The target is UPF0033 domain-containing protein, shown here as a sequence that may be only one domain of it. The binder is a nanobody, and both chains are numbered sequentially as shown.

Target: MAEANEELDVRGLNCPQPILRLRVGLKKIKPGQVLQVIATDPGSTRDIMTFCEQTDNTLLSSSQEAGNYIFFIQKD
Starting nanobody: QVQLQESGGGLVQAGGSLRLSCAASGNDLSKSNNGWYRQAPGKEREFVAAITRSGRLHYADSVKGRFTISRDNAKNTVYLQMNSLKPEDTAVYYCASNSLAYWGQGTQVTVSS

In silico complex, binder last:
């Protein structure tokens, strides 16, 4: 679970850009693969949770480190 | 106010089984993504199993074939059936709902050899 198949860096971007980029990033991986997302917009946590609730993608973890918000999302 | 309460943890011998329950109030689990996570001492919390709003199931590789997640919408409860338990399954198990937005307090599972 600590490993991701792909990384998406959306630091410096604000709503709605992190979610728009997430949709594109998920198209680059296969079902069952994991995308790591790193963001700085504090609203990203809620936005990503909502996105996963609406799309059957699984939010495996959500954490904060040094001003960054880090998410691991498993593609359905 | 969303509340999640885990139960069913305890001490069990290796090879044994336990069934964890996560009863929810203040939300409707059938309309959310739900999951089980676990944390052993000195380790990061790790994903165990998930059931999505639409009913799709996901498992960590370490538990596939041994653990089964399910949801009873009438009881607003999510379950984790844990079979063929191993000492490395020893952890505090947490229920989460709404894609990690809400968490229970955890229930201890200890598997002795």
């Amino acid at each position: 679970m600590a490993e991701a198949n792909e990384e998406l860096d959306v630091r410096g971007l604000n709503c709605p850009q992190p979610i728009l980029r997430l949709r594109v990033g998920l198209k680059k991986i296969k079902p069952g693969q994991v995308l790591q997302v790193i963001a700085t917009d504090p609203g990203s946590t809620r936005d990503i949770m909502t996105f996963c609730e609406q799309t059957d993608n699984t939010l495996l973890s959500s954490s904060q480190e040094a001003g960054n918000y880090i998410f691991f999302i498993q593609k359905d | 106010q969303v509340q999640l309460q885990e139960s069913g943890g305890g001490l069990v011998q290796a090879g044994g089984s336990l069934r964890l329950s996560c009863a929810a109030s203040g939300n409707d689990l059938s309309k959310s993504n739900n999951g089980w996570y676990r944390q052993a001492p000195g380790k990061e919390r790790e994903f165990v199993a998930a059931i999505t709003r639409s009913g799709r199931l996901h498992y960590a590789d370490s538990v596939k074939g041994r653990f089964t997640i399910s949801r009873d919408n009438a009881k607003n409860t999510v379950y984790l059936q844990m079979n063929s338990l191993k000492p490395e399954d020893t952890a505090v198990y947490y229920c989460a709902s709404n894609s990690l937005a809400y968490w229970g307090q955890g229930t201890q599972v200890t598997v002795s050899s």

Every structure here, and every effect on binding, is computed rather than measured, so whether any of these designs really binds is unknown.

What does p.Ser99Phe do in CDR3, where a small polar side chain gives way to a large aromatic one? Result: the mutation is predicted to destabilize the complex strongly, and the starting sequence remains the working design. Ser99 hydrogen-bonds to the target's Glu53 through both its backbone and its side chain, and it also touches Met49 and Leu59. With Phe99 the model finds no dependable placement for the binder, so there are no new contacts to compare. A likely reason is that phenylalanine is bulky and cannot replace serine's side-chain hydrogen bond.

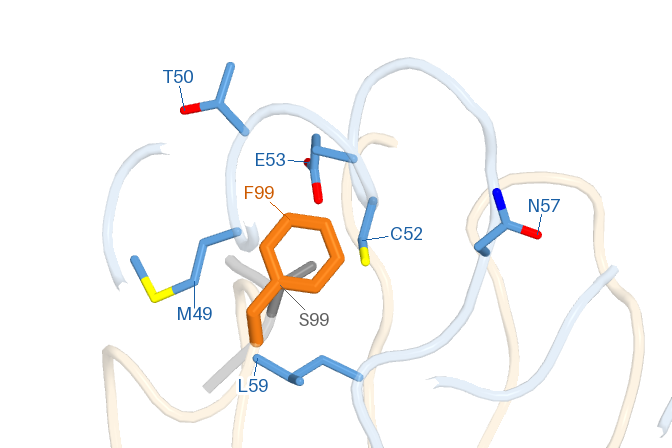
Close-up of p.Ser99Phe, with the old side chain gray, the new one orange and the target's residues, including Met49, Glu53 and Leu59, blue. Only one of the repeated predictions is pictured each time, with dashes for its possible hydrogen bonds; the text counts only contacts that most of the models share.

Next comes a triple candidate, p.Asn33Gln + p.His58Pro + p.Asn98Gly, touching CDR1, CDR2 and CDR3 in turn. How does it compare? Result: the predicted effect is positive and large, and all three mutations enter the working design. Asn33 already bonds to the backbone of the target's Cys52 and, through its own backbone, to Glu53. Gln33 keeps both and adds side-chain hydrogen bonds to Asp56 and the backbone of Asn57. Its extra length may help it get there. Pro58 and Gly98 make only slight contact, as their predecessors did, while the backbone of the binder's Arg53 gains a bond to Asp56. The three changes were tested together, so none can claim the improvement alone.

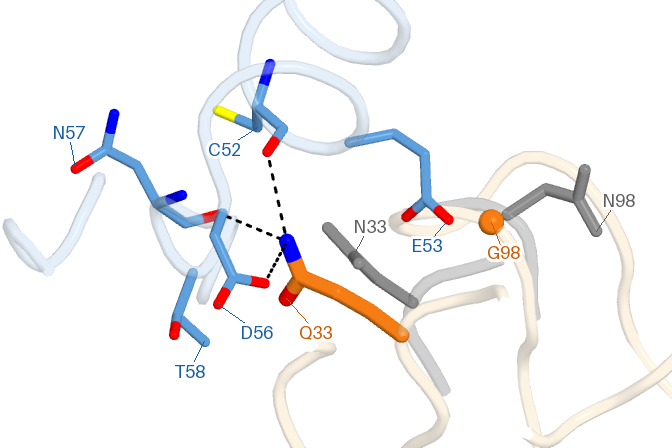
Close-up of p.Asn33Gln and p.Asn98Gly, with the target's Cys52, Glu53, Asp56, Asn57 and Thr58.

Can ring-bearing side chains serve in CDR1 and CDR2? The candidate is p.Gln33His + p.Ser54Tyr + p.Pro58His. Result: it is predicted to destabilize the complex strongly, and the working design is unchanged. His33 still bonds to the backbone of Cys52 but loses its links to Asp56 and Asn57, picking up the backbone of Thr55 instead. Tyr54 rests against Asp56, where Ser54 had hydrogen-bonded to it. His58 gains a hydrogen bond to Gln74, which evidently does not compensate. One plausible cost is the loss of polar partners for the acidic Asp56, though the trial cannot say which mutation matters most.

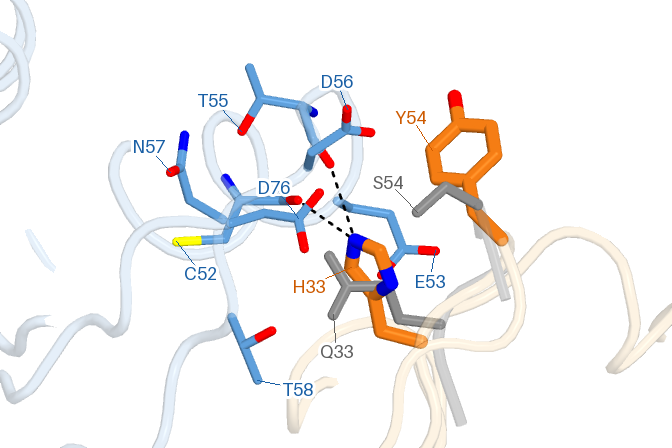
Close-up of p.Gln33His and p.Ser54Tyr, with the target's Cys52, Glu53, Thr55, Asp56 and Asn57 among the residues drawn.

What does a positive charge do at the edge of CDR1, in p.Ser32Lys? Result: this mutation is predicted to stabilize the complex, and Lys32 is carried forward. The contacts explain little, since serine and lysine alike only graze the target's Glu53. Lysine's positive charge near that acidic residue may be favorable, but this is an inference from charge alone.

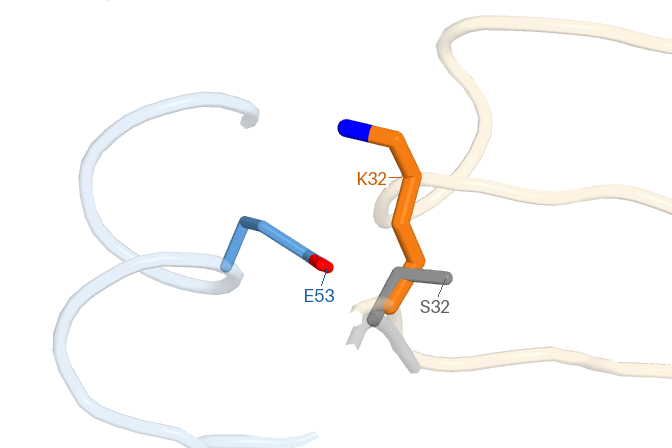
Close-up of p.Ser32Lys beside the target's Glu53.

How does CDR2 respond to p.Thr52Val + p.Ser54Gly + p.Arg56Tyr? Result: the predicted effect is strongly negative, and the working design stands. Thr52 and Ser54 both hydrogen-bond to Asp56, while Arg56 forms a salt bridge with Asp76 and bonds to the backbone of Asp56. The new version has no reliable modelled pose. None of the replacement side chains can repeat the old interaction in kind: valine is nonpolar, glycine has no side chain, and tyrosine lacks arginine's positive charge. Their separate shares remain unknown.

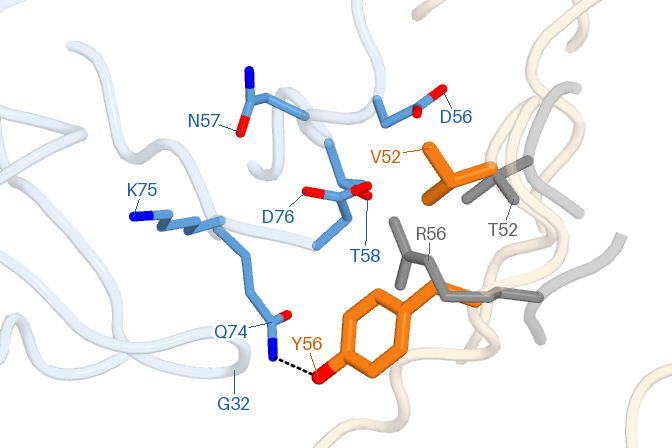
Close-up of p.Arg56Tyr and p.Thr52Val, with the target's Asp56, Thr58, Gln74 and Asp76 among the residues drawn.

Would gentler substitutions be tolerated? This candidate combines p.Lys32Ser, a return to the earlier residue, with p.Arg53Asn + p.Arg56Lys in CDR2. Result: the complex is again predicted to be much less stable, so nothing is carried forward. Lys56 preserves the salt bridge with Asp76 but not the hydrogen bond to the backbone of Asp56. Asn53 still bonds to the backbone of Glu53, yet loses the bond to the backbone of Gln54 and its packing against Glu53. Both new CDR2 side chains are shorter than arginine or offer fewer hydrogen bonds, which may contribute, but Lys32 disappears at the same time.

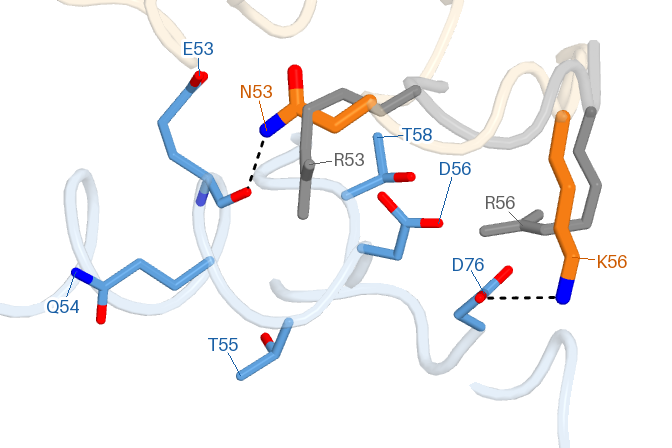
Close-up of p.Arg53Asn and p.Arg56Lys, with the target's Glu53, Gln54, Asp56 and Asp76 among the residues drawn.

What if arginine appears at two more CDR2 positions? The candidate is p.Lys32Ser + p.Ser54Arg + p.Pro58Arg. Result: the predicted effect is negative and large, leaving the working design as it was. Arg58 gains plenty, packing against Thr58 and Gln74 and bonding to the backbone of Lys75. Ser32 even picks up a hydrogen bond to Glu53. Arg54, however, loses serine's side-chain bond to Asp56, though its backbone bond survives. These contacts do not explain so large a drop; more contact is simply not a guarantee of a better prediction.

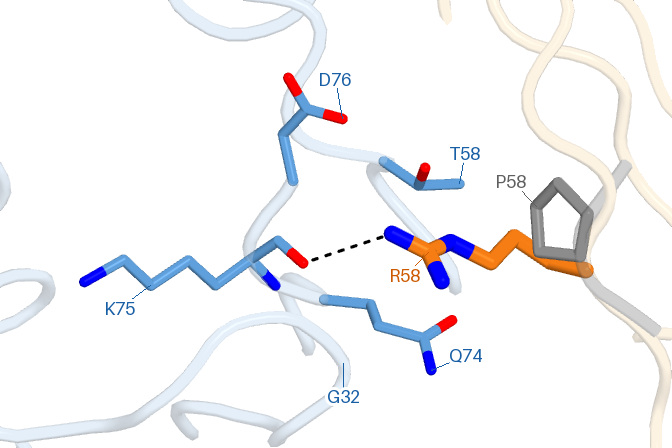
Close-up of p.Pro58Arg, with the target's Thr58, Gln74, Lys75 and Asp76 among the residues drawn.

Back in CDR3, how does p.Ser99Thr fare, given that threonine keeps the hydroxyl and adds a methyl group? Result: it is predicted to destabilize the complex, though less severely than phenylalanine at this position. Ser99 stays. Thr99 retains its backbone and side-chain bonds to Glu53 itself, but its side chain no longer bonds to that residue's backbone. It now packs against Met49 and Leu59, and the neighboring Leu100 loses contact with Ser61. The added bulk may be enough to disturb a close fit.

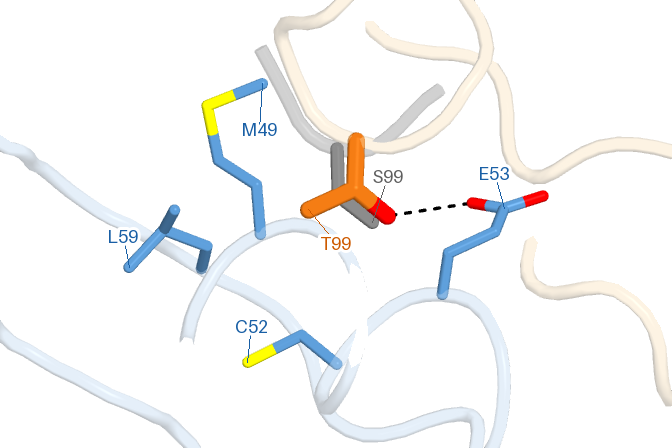
Close-up of p.Ser99Thr, with the target's Met49, Cys52, Glu53 and Leu59.

What does p.Thr52Ile do on its own in CDR2? Result: a strongly destabilizing effect is predicted, and Thr52 is kept. Its hydrogen bond to Asp56 is gone, and Ile52 lies against Asp56 and Asp76 instead. The binder's Arg53 gains a salt bridge with Asp56, without rescuing the candidate. A greasy side chain beside two acidic residues is probably a poor match.

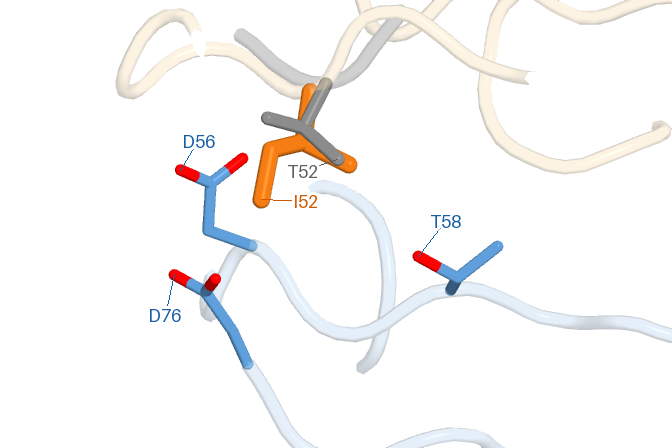
Close-up of p.Thr52Ile, with the target's Asp56, Thr58 and Asp76.

Can CDR3 accept a charge at its next position, with p.Leu100Arg? Result: the mutation is predicted to be strongly destabilizing, and leucine remains. Leu100 packs against the target's Leu59 and Ser61. The arginine version yields no trustworthy pose, perhaps because a charged side chain is poorly suited to a contact built partly on leucine.

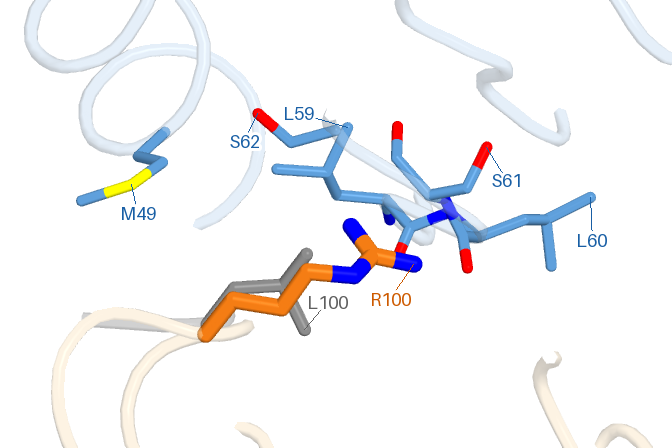
Close-up of p.Leu100Arg, laid onto the earlier design's pose, with the target's Met49, Leu59, Leu60, Ser61 and Ser62.

What does p.Ser54Leu show when position 54 changes alone? Result: the predicted effect is strongly negative, so Ser54 stays. Leu54 keeps the backbone hydrogen bond to Asp56 but swaps the side-chain bond for packing. Leucine cannot hydrogen-bond through its side chain, a likely drawback beside an acidic residue.

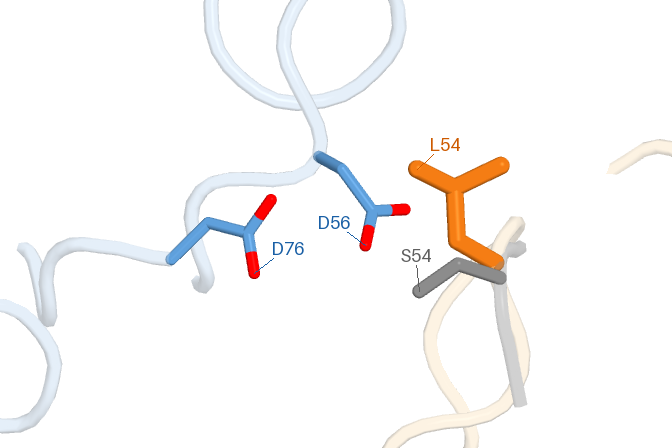
Close-up of p.Ser54Leu, with the target's Asp56 and Asp76.

How about p.Ser54Tyr + p.Arg56Leu + p.Leu100Pro, spanning CDR2 and CDR3? Result: the candidate is predicted to lose much of the working design's stability and is set aside. No confident placement emerges. Leu56 cannot form arginine's salt bridge with Asp76, which may be part of the problem, but the three effects cannot be separated.

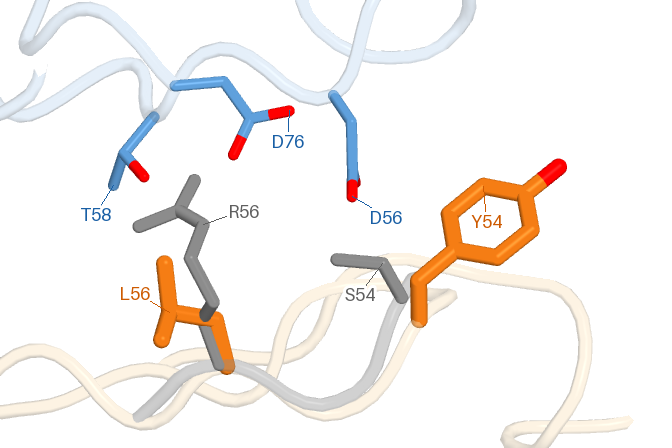
Close-up of p.Ser54Tyr and p.Arg56Leu, laid onto the earlier design's pose, with the target's Asp56, Thr58 and Asp76.

Does added bulk help in p.Pro58Tyr + p.Gly98Val + p.Leu100Tyr? Result: a large destabilization is predicted, and all three positions keep their residues. Pro58 and Gly98 touch the target only lightly, whereas Leu100 packs against Leu59 and Ser61. The model gives no dependable pose, so the contacts cannot show which larger side chain causes trouble, or whether they all do.

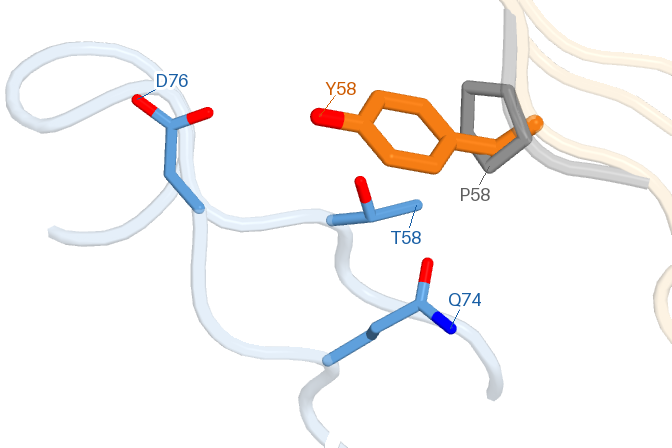
Close-up of p.Pro58Tyr, laid onto the earlier design's pose, with the target's Thr58, Gln74 and Asp76.

What happens with p.Gln33Ile + p.Gly98Tyr + p.Ala101Met, one mutation in CDR1 and two in CDR3? Result: this is another strongly negative prediction, and the working design does not change. Gln33 hydrogen-bonds to Asp56 and to the backbones of Cys52 and Asn57, none of which isoleucine's side chain can do. That loss may matter, but the pose is unreliable and the two CDR3 mutations add bulk of their own.

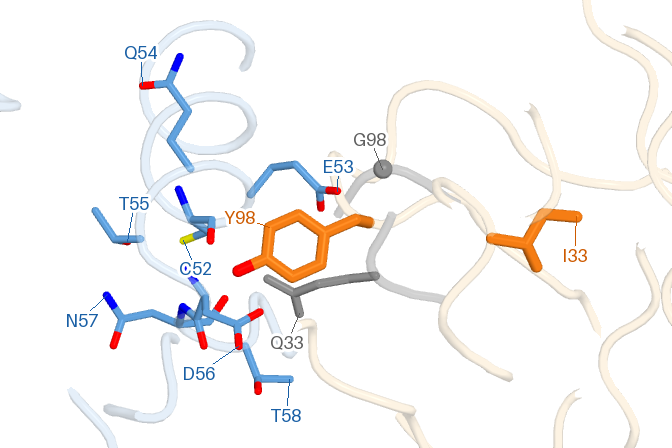
Close-up of p.Gln33Ile and p.Gly98Tyr, laid onto the earlier design's pose, with the target's Cys52, Glu53, Asp56 and Asn57 among the residues drawn.

Can one nonpolar side chain replace another in p.Leu100Met? Result: the mutation is predicted to stabilize the complex, and Met100 joins the working design. It keeps leucine's packing against Leu59 and Ser61 and extends it to Met49 and Ser62. Methionine's longer, flexible side chain probably suits this mixed surface.

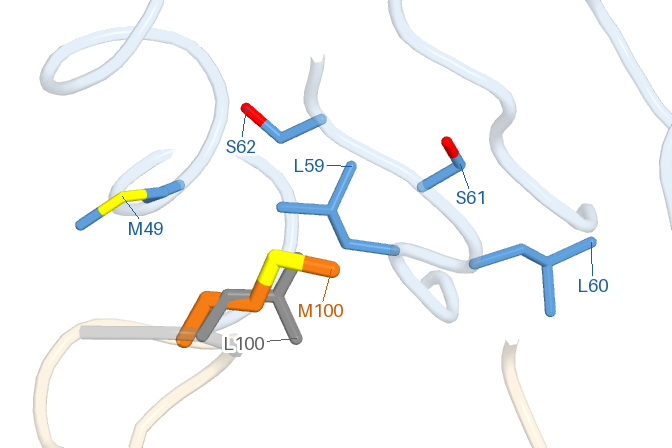
Close-up of p.Leu100Met, with the target's Met49, Leu59, Leu60, Ser61 and Ser62.

How does CDR2 take p.Ala50Thr + p.Arg53Tyr + p.Pro58Thr? Result: the complex is predicted to be strongly destabilized, and the mutations are dropped. Arg53 bonds to the backbones of Glu53 and Gln54 and packs against Glu53; Ala50 and Pro58 do far less. Tyrosine lacks arginine's charge, a possible handicap near Glu53, but without a settled pose the blame cannot be assigned.

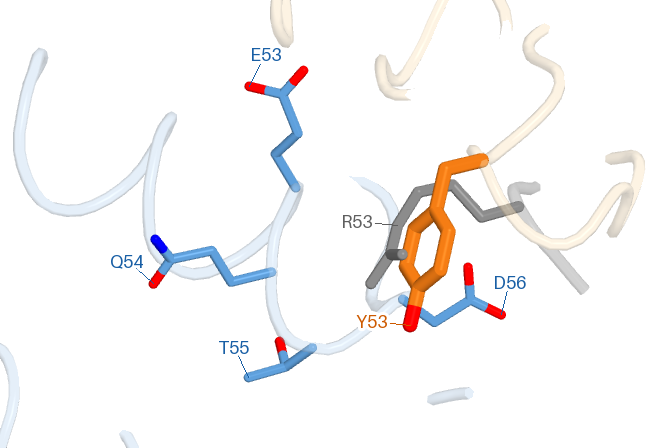
Close-up of p.Arg53Tyr, with the target's Glu53, Gln54, Thr55 and Asp56.

What does p.Gln33Asn reveal, restoring the original CDR1 residue by itself? Result: the predicted effect is negative and large, so Gln33 stays. Asn33 keeps the bond to the backbone of Cys52 and gains a side-chain bond to Glu53, but loses the backbone of Asn57 and its packing on Asp56. Arg53 also gives up its bonds to Asp56 and the backbone of Gln54. Asparagine's shorter side chain plausibly accounts for some of this. In this context, at least, glutamine's advantage is isolated.

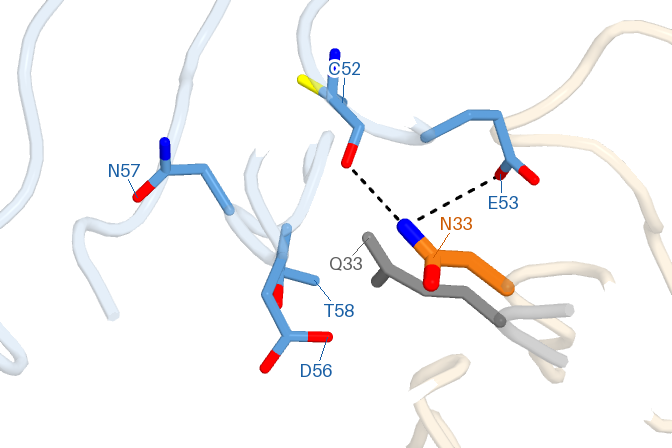
Close-up of p.Gln33Asn, with the target's Cys52, Glu53, Asp56, Asn57 and Thr58.

Do p.Thr52Ile + p.Ser99Phe fare differently alongside p.Ala101Thr, now that Met100 is present? Result: no, the candidate is predicted to destabilize the complex strongly. The binder has no dependable pose. Ile52 and Phe99 each did badly alone in earlier versions, consistent with this outcome, while the contribution of Thr101 is unknown.

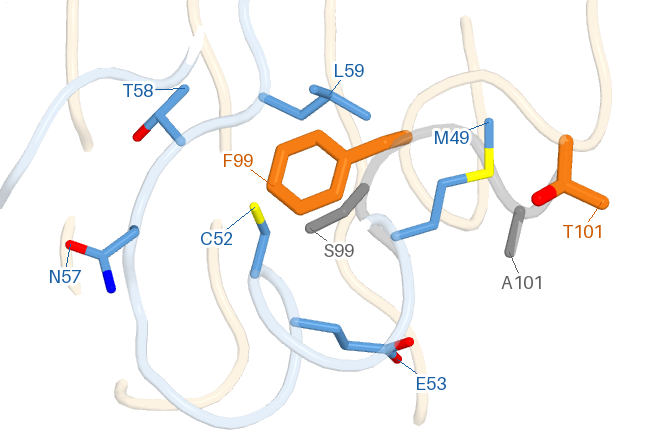
Close-up of p.Ser99Phe and p.Ala101Thr, with the target's Met49, Glu53, Thr58 and Leu59 among the residues drawn.

And what of p.Ser54Tyr + p.Ser99Pro + p.Ala101Leu? Result: the prediction is strongly negative, and the working design is retained. Pro99 packs against Met49 and Leu59 but loses every hydrogen bond that Ser99 made to Glu53. Tyr54 gives up its side-chain bond to Asp56, and Gln33 lets go of the backbone of Cys52. Losing so many polar links is a reasonable explanation, though not one that singles out a mutation.

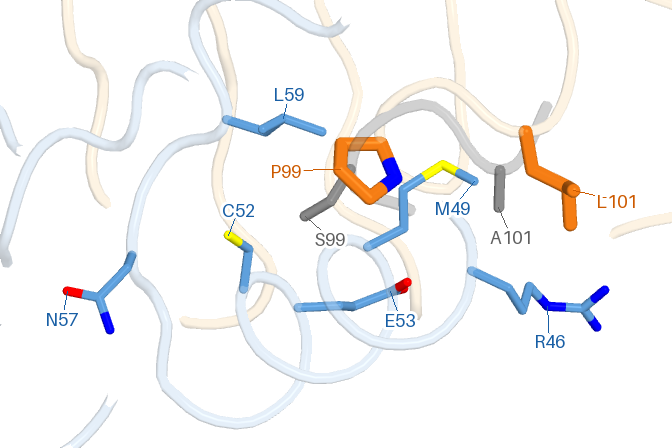
Close-up of p.Ser99Pro and p.Ala101Leu, with the target's Arg46, Met49, Glu53 and Leu59 among the residues drawn.

The best design overall is therefore the working design with Met100. It differs from the start by p.Ser32Lys + p.Asn33Gln + p.His58Pro + p.Asn98Gly + p.Leu100Met, and is predicted to be far better than the starting nanobody.

Final nanobody: QVQLQESGGGLVQAGGSLRLSCAASGNDLSKKQNGWYRQAPGKEREFVAAITRSGRLPYADSVKGRFTISRDNAKNTVYLQMNSLKPEDTAVYYCASGSMAYWGQGTQVTVSS

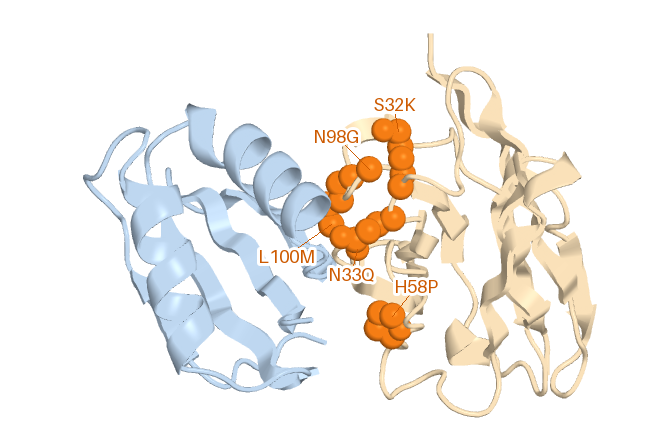
The whole final complex, with the target pale blue, the binder pale orange and the side chains that differ from the start shown as orange spheres.

What does this target want from a binder? The predictions favor polar side chains facing its Cys52–Asn57 stretch. At binder position 33, glutamine is preferred over asparagine; histidine and isoleucine also did poorly, but only in combinations. Position 99 favors small, polar serine: threonine is worse and phenylalanine much worse. Positions 52 and 54 favor threonine and serine, which can hydrogen-bond to Asp56, and single swaps to isoleucine or leucine are strongly disfavored.

Arginine looks best kept at positions 53 and 56, where it meets Glu53 and Asp76, although its replacements were tested only in groups. Position 100 wants a flexible nonpolar side chain, with methionine ahead of leucine and arginine a poor choice. Lysine at 32 is favored, for reasons the contacts leave open. Proline at 58 and glycine at 98 arrived in a successful group, and later replacements failed only in groups, so their own value is uncertain. Above all, the predictions caution against trading hydrogen bonds to the acidic residues for greasy bulk, and against judging a design by how much it touches.